Side-chain swaps in a nanobody against ferrous iron transport protein A

The starting design is a 113-residue nanobody (VHH) that sits across strands and loops of bacterial ferrous iron transport protein A, using all three CDRs and part of its framework. Every verdict on binding here comes from a prediction of the interface, so structures and outcomes alike are computed rather than measured.

Target: MRIQMTTLKELPVGGKALIRKVGGNPVLKKRLLIMGVVPGTRVSVDNVAPLGDPIDIALKGFHLSLRKEEAEFIEVEVL

Starting design: DVQLQASGGGSVQAGGSLRLSCVASQNISIFGVLGWYRQVPGSQRERVALIVDDTAFYAGSVEGRFTISRDNAKNSIYLQMNNLKPEDSAVYYCRALYRNEYWGQGTQVTVSS

Predicted structure:
């Protein structure tokens, strides 16, 4: 099983992955870091709203909703 | 910065056992991801076993034969490899992920028929 990379936007509902890079908006990056989301953090997609956002994710026992523009710059390694 | 030192590889006959060790230069308790990967020349590096938080994951080809473990007091990650097969021959790399990704230098495992 090779290392597979994608983004949180493309990870399907029920998908599990490891955070590898948080890019894009510097404000979002700092916000996630403050919440303890760093490379190596486990994440799963709980739900995606009908229009493709918000995307509900679970991390370290808490939940976060992302817009697709935020999720598309969060690179993940599929588990 | 973290340094990983992999060891324990060698040559064994099919059916044999080896235990790989990986010693980290820093406390490994902070890493959310610890693991072992392997690579045959000309191929992509493939996942063998991971610990993500406290959950172990195994490639199907090694399930039941290999066991990943950690010893935080010794800053070490282990891979116990039992019932080895020729197709297990590869360079084995340990990995740690926390903010940055760290890899060991690799240790060769060769299994002969």
């Amino acid at each position: 099983m090779r290392i597979q990379m994608t983004t949180l936007k493309e990870l399907p509902v029920g998908g599990k992955a490891l955070i590898r890079k948080v890019g894009g908006n510097p404000v979002l990056k700092k916000r996630l870091l403050i919440m303890g989301v760093v490379p190596g953090t486990r994440v799963s997609v709980d739900n995606v709203a009908p229009l493709g956002d918000p995307i509900d994710i679970a991390l370290k026992g808490f939940h976060l909703s992302l817009r697709k523009e935020e999720a598309e710059f969060i690179e993940v390694e599929v588990l | 910065d973290v340094q990983l030192q992999a060891s324990g590889g060698g040559s064994v006959q099919a059916g044999g056992s080896l235990r790989l060790s990986c010693v980290a230069s820093q406390n490994i308790s902070i890493f959310g991801v610890l693991g072992w990967y392997r690579q045959v020349p000309g191929s992509q590096r493939e996942r063998v076993a991971l610990i993500v938080d406290d959950t172990a994951f195994y490639a199907g080809s090694v399930e039941g034969r290999f066991t990943i473990s950690r010893d935080n007091a010794k800053n070490s990650i282990y891979l116990q490899m039992n019932n080895l097969k020729p197709e297990d021959s590869a360079v084995y790399y340990c990995r740690a992920l926390y903010r940055n990704e760290y890899w060991g230098q690799g240790t060769q495992v060769t299994v002969s028929s």

Numbering runs sequentially along each chain, with no antibody scheme. The binder's CDR3 lays Leu97, Tyr98 and Arg99 against target Val38, Pro39 and Gly40, while its Arg95 and Glu101 form salt bridges with target Glu77 and Arg20, respectively. Binder Val33 and Val52 both rest on target Leu18. From the framework, Tyr37 and Trp103 meet target Ile3, and Arg47 reaches target Met1, Glu77 and Val78.

1. The first swap is Leu50→Phe in CDR2, where the leucine only grazes target Leu79. The variant ranks better and becomes the running best. Phe50 sits against Leu79, and binder Arg47 gains contact with target Ile3 and a hydrogen bond to the backbone of target Arg2. The larger hydrophobic side chain probably closes a gap.

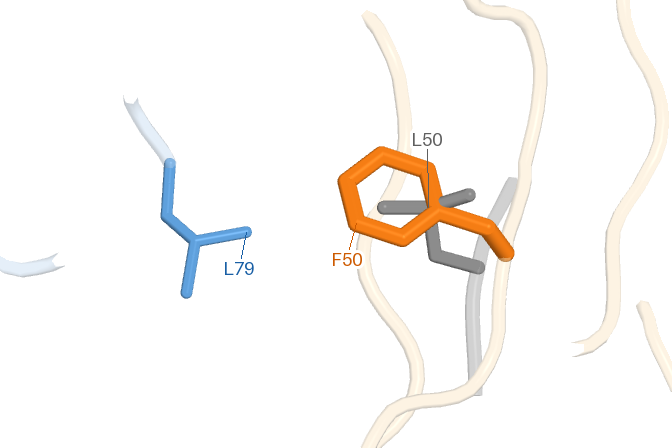
Leu50→Phe beside target Leu79, with the old side chain gray, the new one orange and the target blue. Only one of the repeated predictions is pictured each time, with dashes for its possible hydrogen bonds; the description keeps to bonds found in a majority of the models.

2. Arg95→Tyr replaces the CDR3 arginine that pairs with target Glu77 while lying near the like charge of target Arg20. The result is a far poorer predicted binder. It cannot be placed reliably, which suggests that the salt bridge outweighs any repulsion from Arg20.

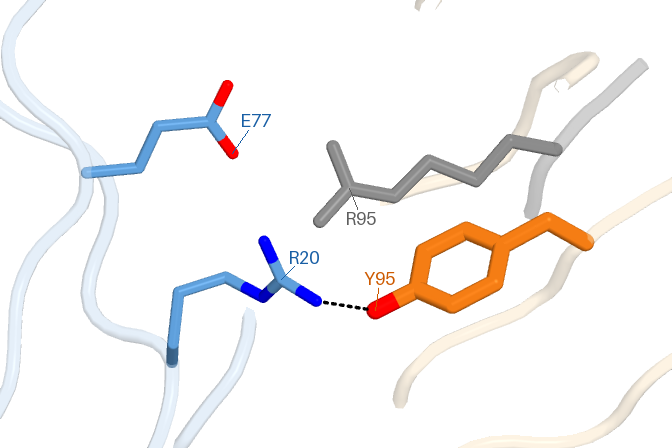
Arg95→Tyr with target Arg20 and Glu77.

3. Tyr98→Gly and Arg99→Val change two CDR3 residues that lean on target Val38, with Arg99 also making a backbone hydrogen bond to target Pro39. The modelled interaction gets weaker. Both new residues merely skim the target, the hydrogen bond goes, and binder Leu97 loses its packing against Pro39. Glycine may loosen the loop, though either swap could be responsible.

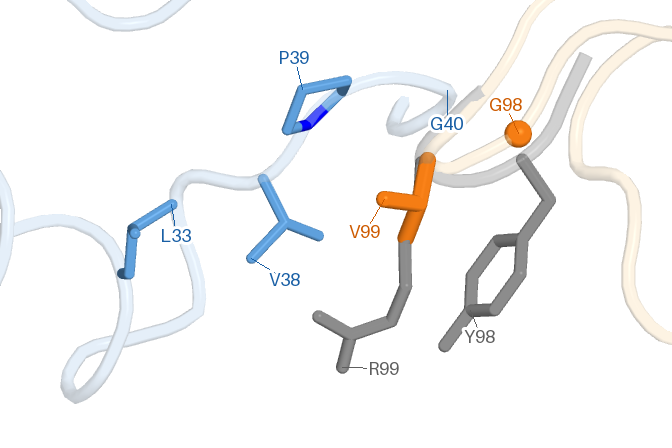
Tyr98→Gly and Arg99→Val with target Leu33, Val38, Pro39 and Gly40.

4. Leu97→Tyr puts a phenol where leucine covers target Pro39 and Gly40. This ranks far worse than the running best. There is no dependable pose to inspect, but one possibility is that the hydroxyl lands where it has no hydrogen-bond partner.

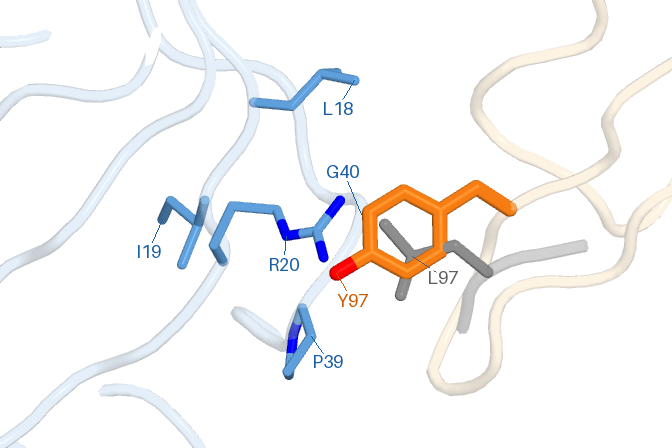
Leu97→Tyr with target Leu18, Ile19, Arg20, Pro39 and Gly40.

5. Arg95→Ile trades the partner of target Glu77 for a branched hydrophobic residue. The swap is predicted to weaken binding greatly, and no convincing complex emerges. Isoleucine cannot pair with a carboxylate, which is the likely cost.

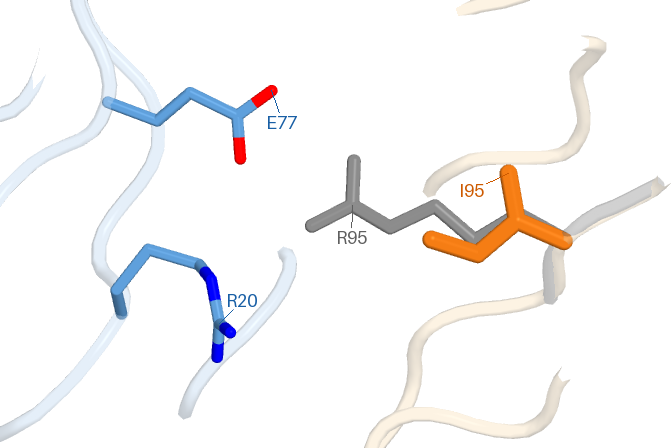
Arg95→Ile, overlaid on the earlier pose, with target Arg20 and Glu77.

6. Phe50→Tyr adds a hydroxyl to the ring on target Leu79, and Tyr98→Phe removes one from the ring on target Val38. The pair is far inferior by the score. With its placement uncertain, contacts cannot explain why such small changes cost so much, or which one matters.

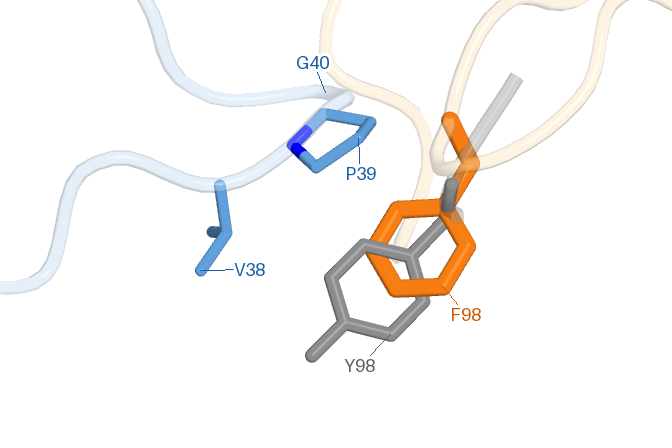
Tyr98→Phe with target Val38, Pro39 and Gly40.

7. Phe57→Gln alters a CDR2 residue that brushes target Arg42 and Leu79, while Leu97→Gly removes the side chain over target Pro39 and Gly40. The modelled interaction gets much weaker, with no trustworthy pose. Lost CDR3 packing is a plausible cause, but the two effects cannot be separated.

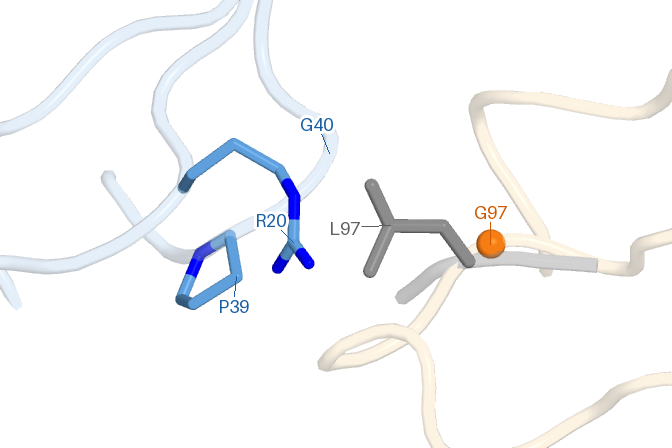
Leu97→Gly, overlaid on the earlier pose, with target Arg20, Pro39 and Gly40.

8. Phe57→Leu, at the fringe near target Arg42 and Leu79, comes with Tyr98→His, where tyrosine meets target Val38. The variant ranks far worse and has no clear binding position. The smaller, more polar histidine may suit valine poorly, although Leu57 could also contribute.

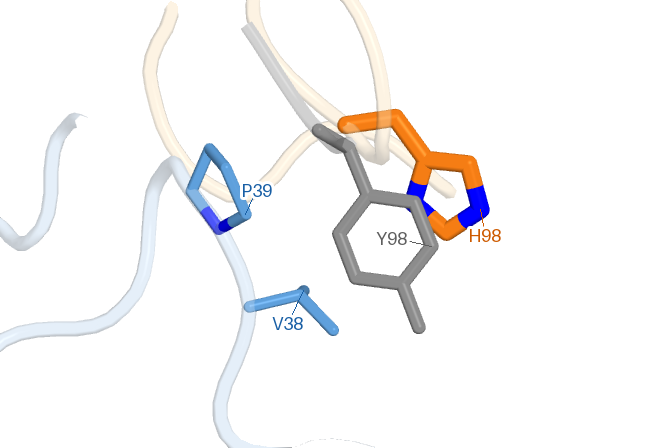
Tyr98→His, overlaid on the earlier pose, with target Val38 and Pro39.

9. Phe50→Tyr and Val52→Gly both fall in CDR2, where Phe50 touches target Leu79 and Val52 touches target Leu18 and Arg42. Together they make a far poorer predicted binder, whose orientation is unresolved. Tyr50 is shared with trial 6 and so comes under suspicion, but losing the valine's packing could be enough by itself.

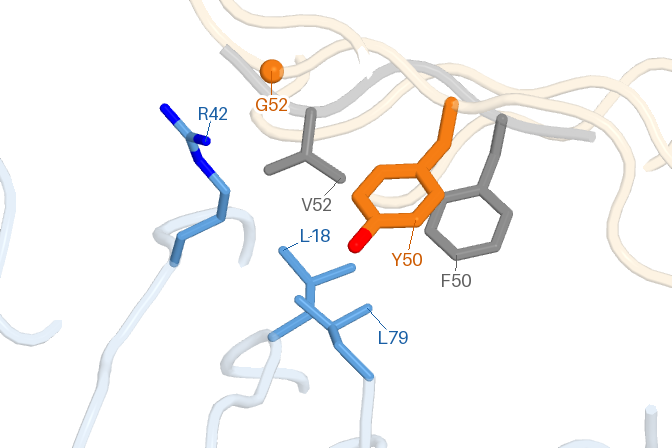
Phe50→Tyr and Val52→Gly with target Leu18, Arg42 and Leu79.

10. Glu101→Tyr exchanges the CDR3 acid paired with target Arg20 for a neutral ring. Binding is predicted to weaken sharply, and the model finds no reliable arrangement. The missing salt bridge is the likely reason, perhaps also because Glu101 offsets the crowding of positive charge between binder Arg95 and target Arg20.

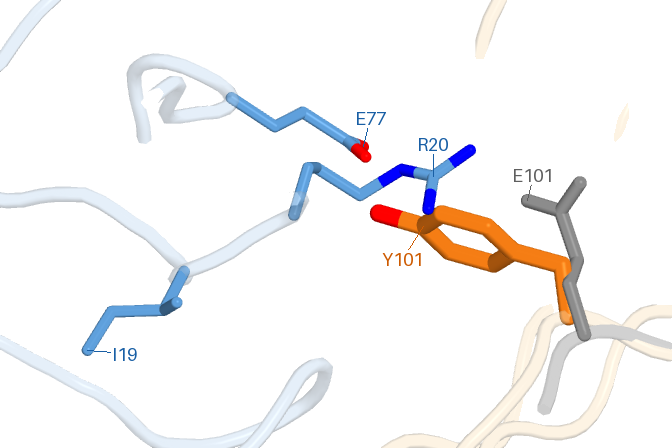
Glu101→Tyr, overlaid on the earlier pose, with target Ile19, Arg20 and Glu77.

11. Val52→Met lengthens the side chain on target Leu18 and Arg42, and Arg95→Pro replaces the one bridging to target Glu77. By the score this is far inferior, and the pose is in doubt. Proline removes the charge and may distort the backbone, so the trial says little about methionine.

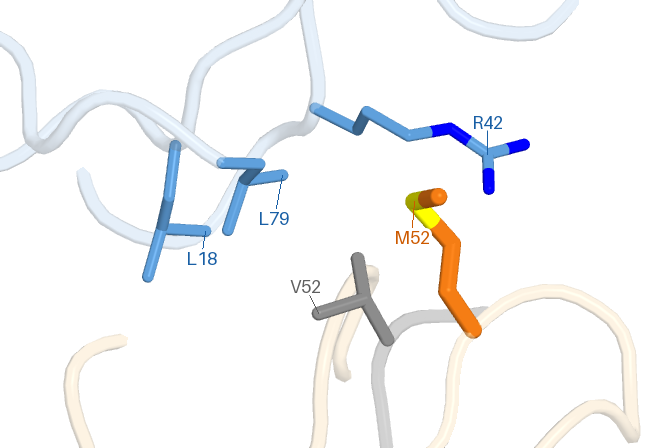
Val52→Met with target Leu18, Arg42 and Leu79.

12. Phe57→Arg changes the light contact with target Arg42 and Leu79, and Leu97→Phe enlarges the residue on target Pro39 and Gly40. The design ranks worse than the running best, still that of trial 1. Phe97 adds target Leu18 and Arg20, while Arg57 only grazes Leu79. Binder Val33 loses target Gly40, binder Arg47 loses its trial 1 gains, and binder Glu101 comes close to the like charge of target Glu77. Repulsion between Arg57 and target Arg42 might contribute, though neither swap is tested alone.

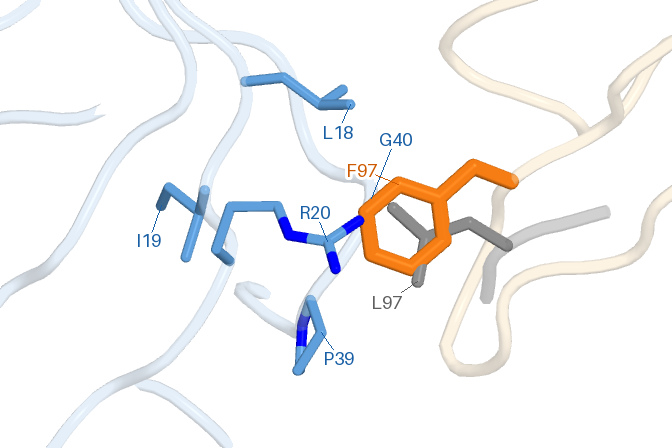
Leu97→Phe with target Leu18, Ile19, Arg20, Pro39 and Gly40.

13. Leu97→Phe, over target Pro39 and Gly40, now comes with Arg99→Ile, where arginine lies on target Val38 and bonds to the Pro39 backbone. The modelled interaction gets stronger, and both swaps join the running best. Phe97 adds target Arg20, and Ile99 keeps both of the arginine's contacts. Binder Tyr98 gains target Thr41 and binder Glu46 hydrogen-bonds to the backbone of target Met1, although Glu101 again nears target Glu77. Isoleucine plausibly fits because Val38 is hydrophobic and a backbone bond needs no charge, but the credit belongs to the pair.

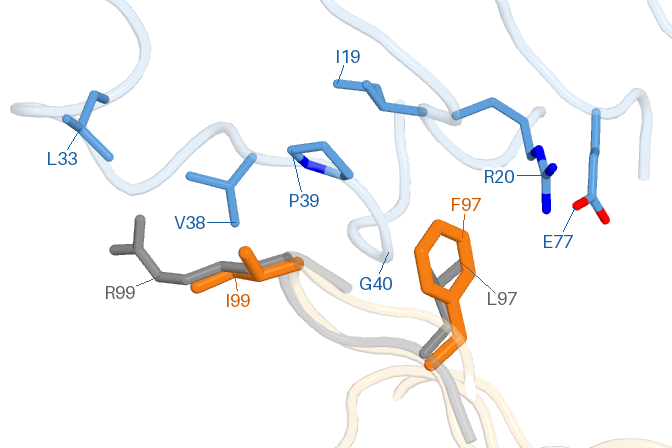
Leu97→Phe and Arg99→Ile with target residues including Arg20, Val38, Pro39 and Gly40.

14. Arg95→Asn puts a short, neutral amide in place of the arginine facing target Glu77. This is a much poorer predicted binder, with no settled position on the target. Polarity alone apparently cannot stand in for arginine's charge and reach.

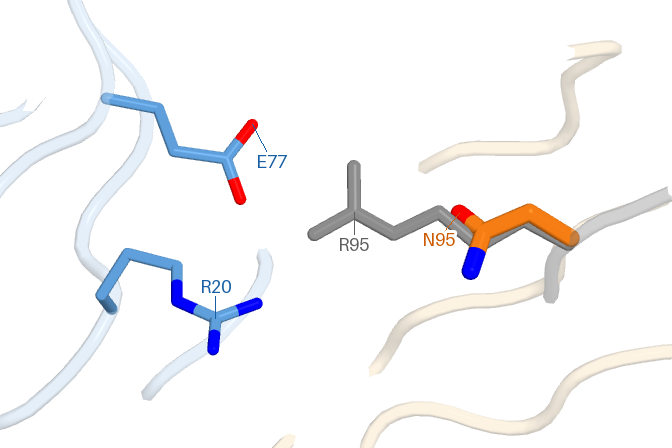
Arg95→Asn, overlaid on the earlier pose, with target Arg20 and Glu77.

15. Phe50→Ile shrinks the residue on target Leu79, and Phe97→Trp widens the ring on target Arg20, Pro39 and Gly40. The combination is predicted to strengthen binding and becomes the running best. Trp97 keeps those contacts and adds target Leu18, Ile19 and Glu77, whereas Ile50 only brushes Leu18 and Leu79. Binder Arg47 now rests on Leu79, giving up target Arg2 and Ile3. The broad indole looks like the source of the gain, though no variant isolates it.

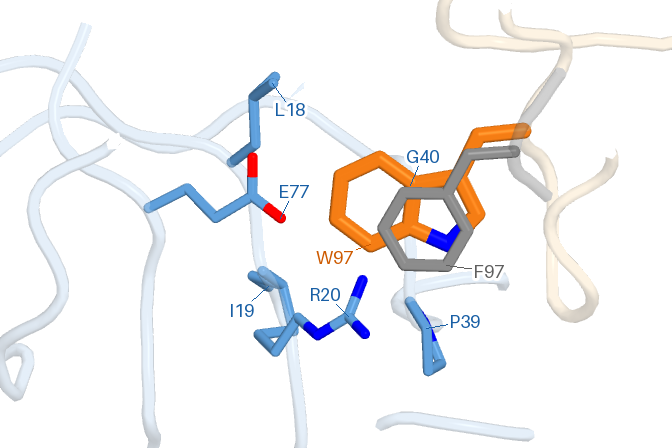
Phe97→Trp with target Leu18, Ile19, Arg20, Pro39, Gly40 and Glu77.

16. Val33→Ile enlarges the CDR1 residue on target Leu18 and Gly40, and Asp53→Met replaces a CDR2 acid that now pairs with target Lys60. The variant ranks far worse and cannot be positioned with confidence. Crowding at position 33, the lost salt bridge, or both could account for it.

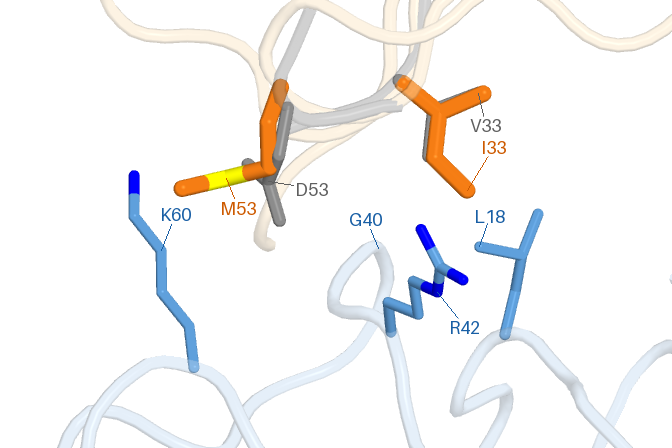
Val33→Ile and Asp53→Met, overlaid on the earlier pose, with target Leu18, Gly40, Arg42 and Lys60.

The overall best is the design from trial 15, which differs from the start by Leu50→Ile, Leu97→Trp and Arg99→Ile. It ranks far better than the starting design, and its interface is predicted with moderate confidence.

Final design: DVQLQASGGGSVQAGGSLRLSCVASQNISIFGVLGWYRQVPGSQRERVAIIVDDTAFYAGSVEGRFTISRDNAKNSIYLQMNNLKPEDSAVYYCRAWYINEYWGQGTQVTVSS

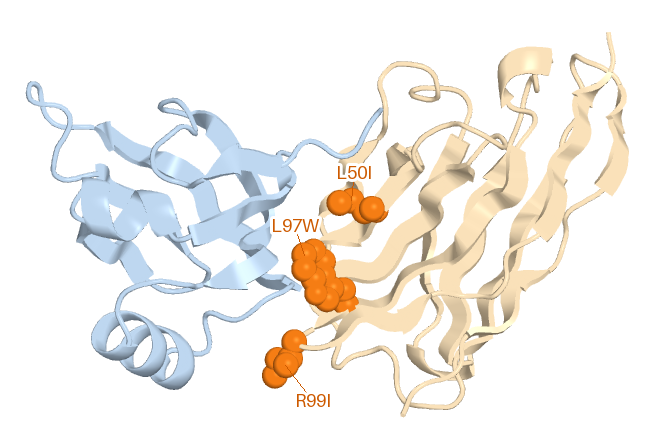
The final complex, with the target pale blue, the binder pale orange and the side chains that differ from the start as orange spheres.

Against this target, the predictions favor a CDR3 that combines broad packing with paired charges. On the binder, that means tryptophan at 97 spanning target Leu18 to Arg20, Pro39 and Gly40, with tyrosine at 98 and isoleucine at 99 on target Val38 and the backbone bond to Pro39 intact. It also means arginine at 95 for target Glu77 and glutamate at 101 for target Arg20, both supported by single swaps. Around this core, the best design keeps compact valines at 33 and 52 on target Leu18, a hydrophobic residue at 50 near target Leu79, an acid at 53 for target Lys60, and framework contacts with the target's N-terminus.

The clearest things to avoid are removing the charge at 95 or 101 and placing tyrosine at 97. Glycine at 52, 97 or 98, tyrosine at 50, and replacements for Phe57 or Tyr98 also appear only in poorer predicted binders, though always alongside another swap.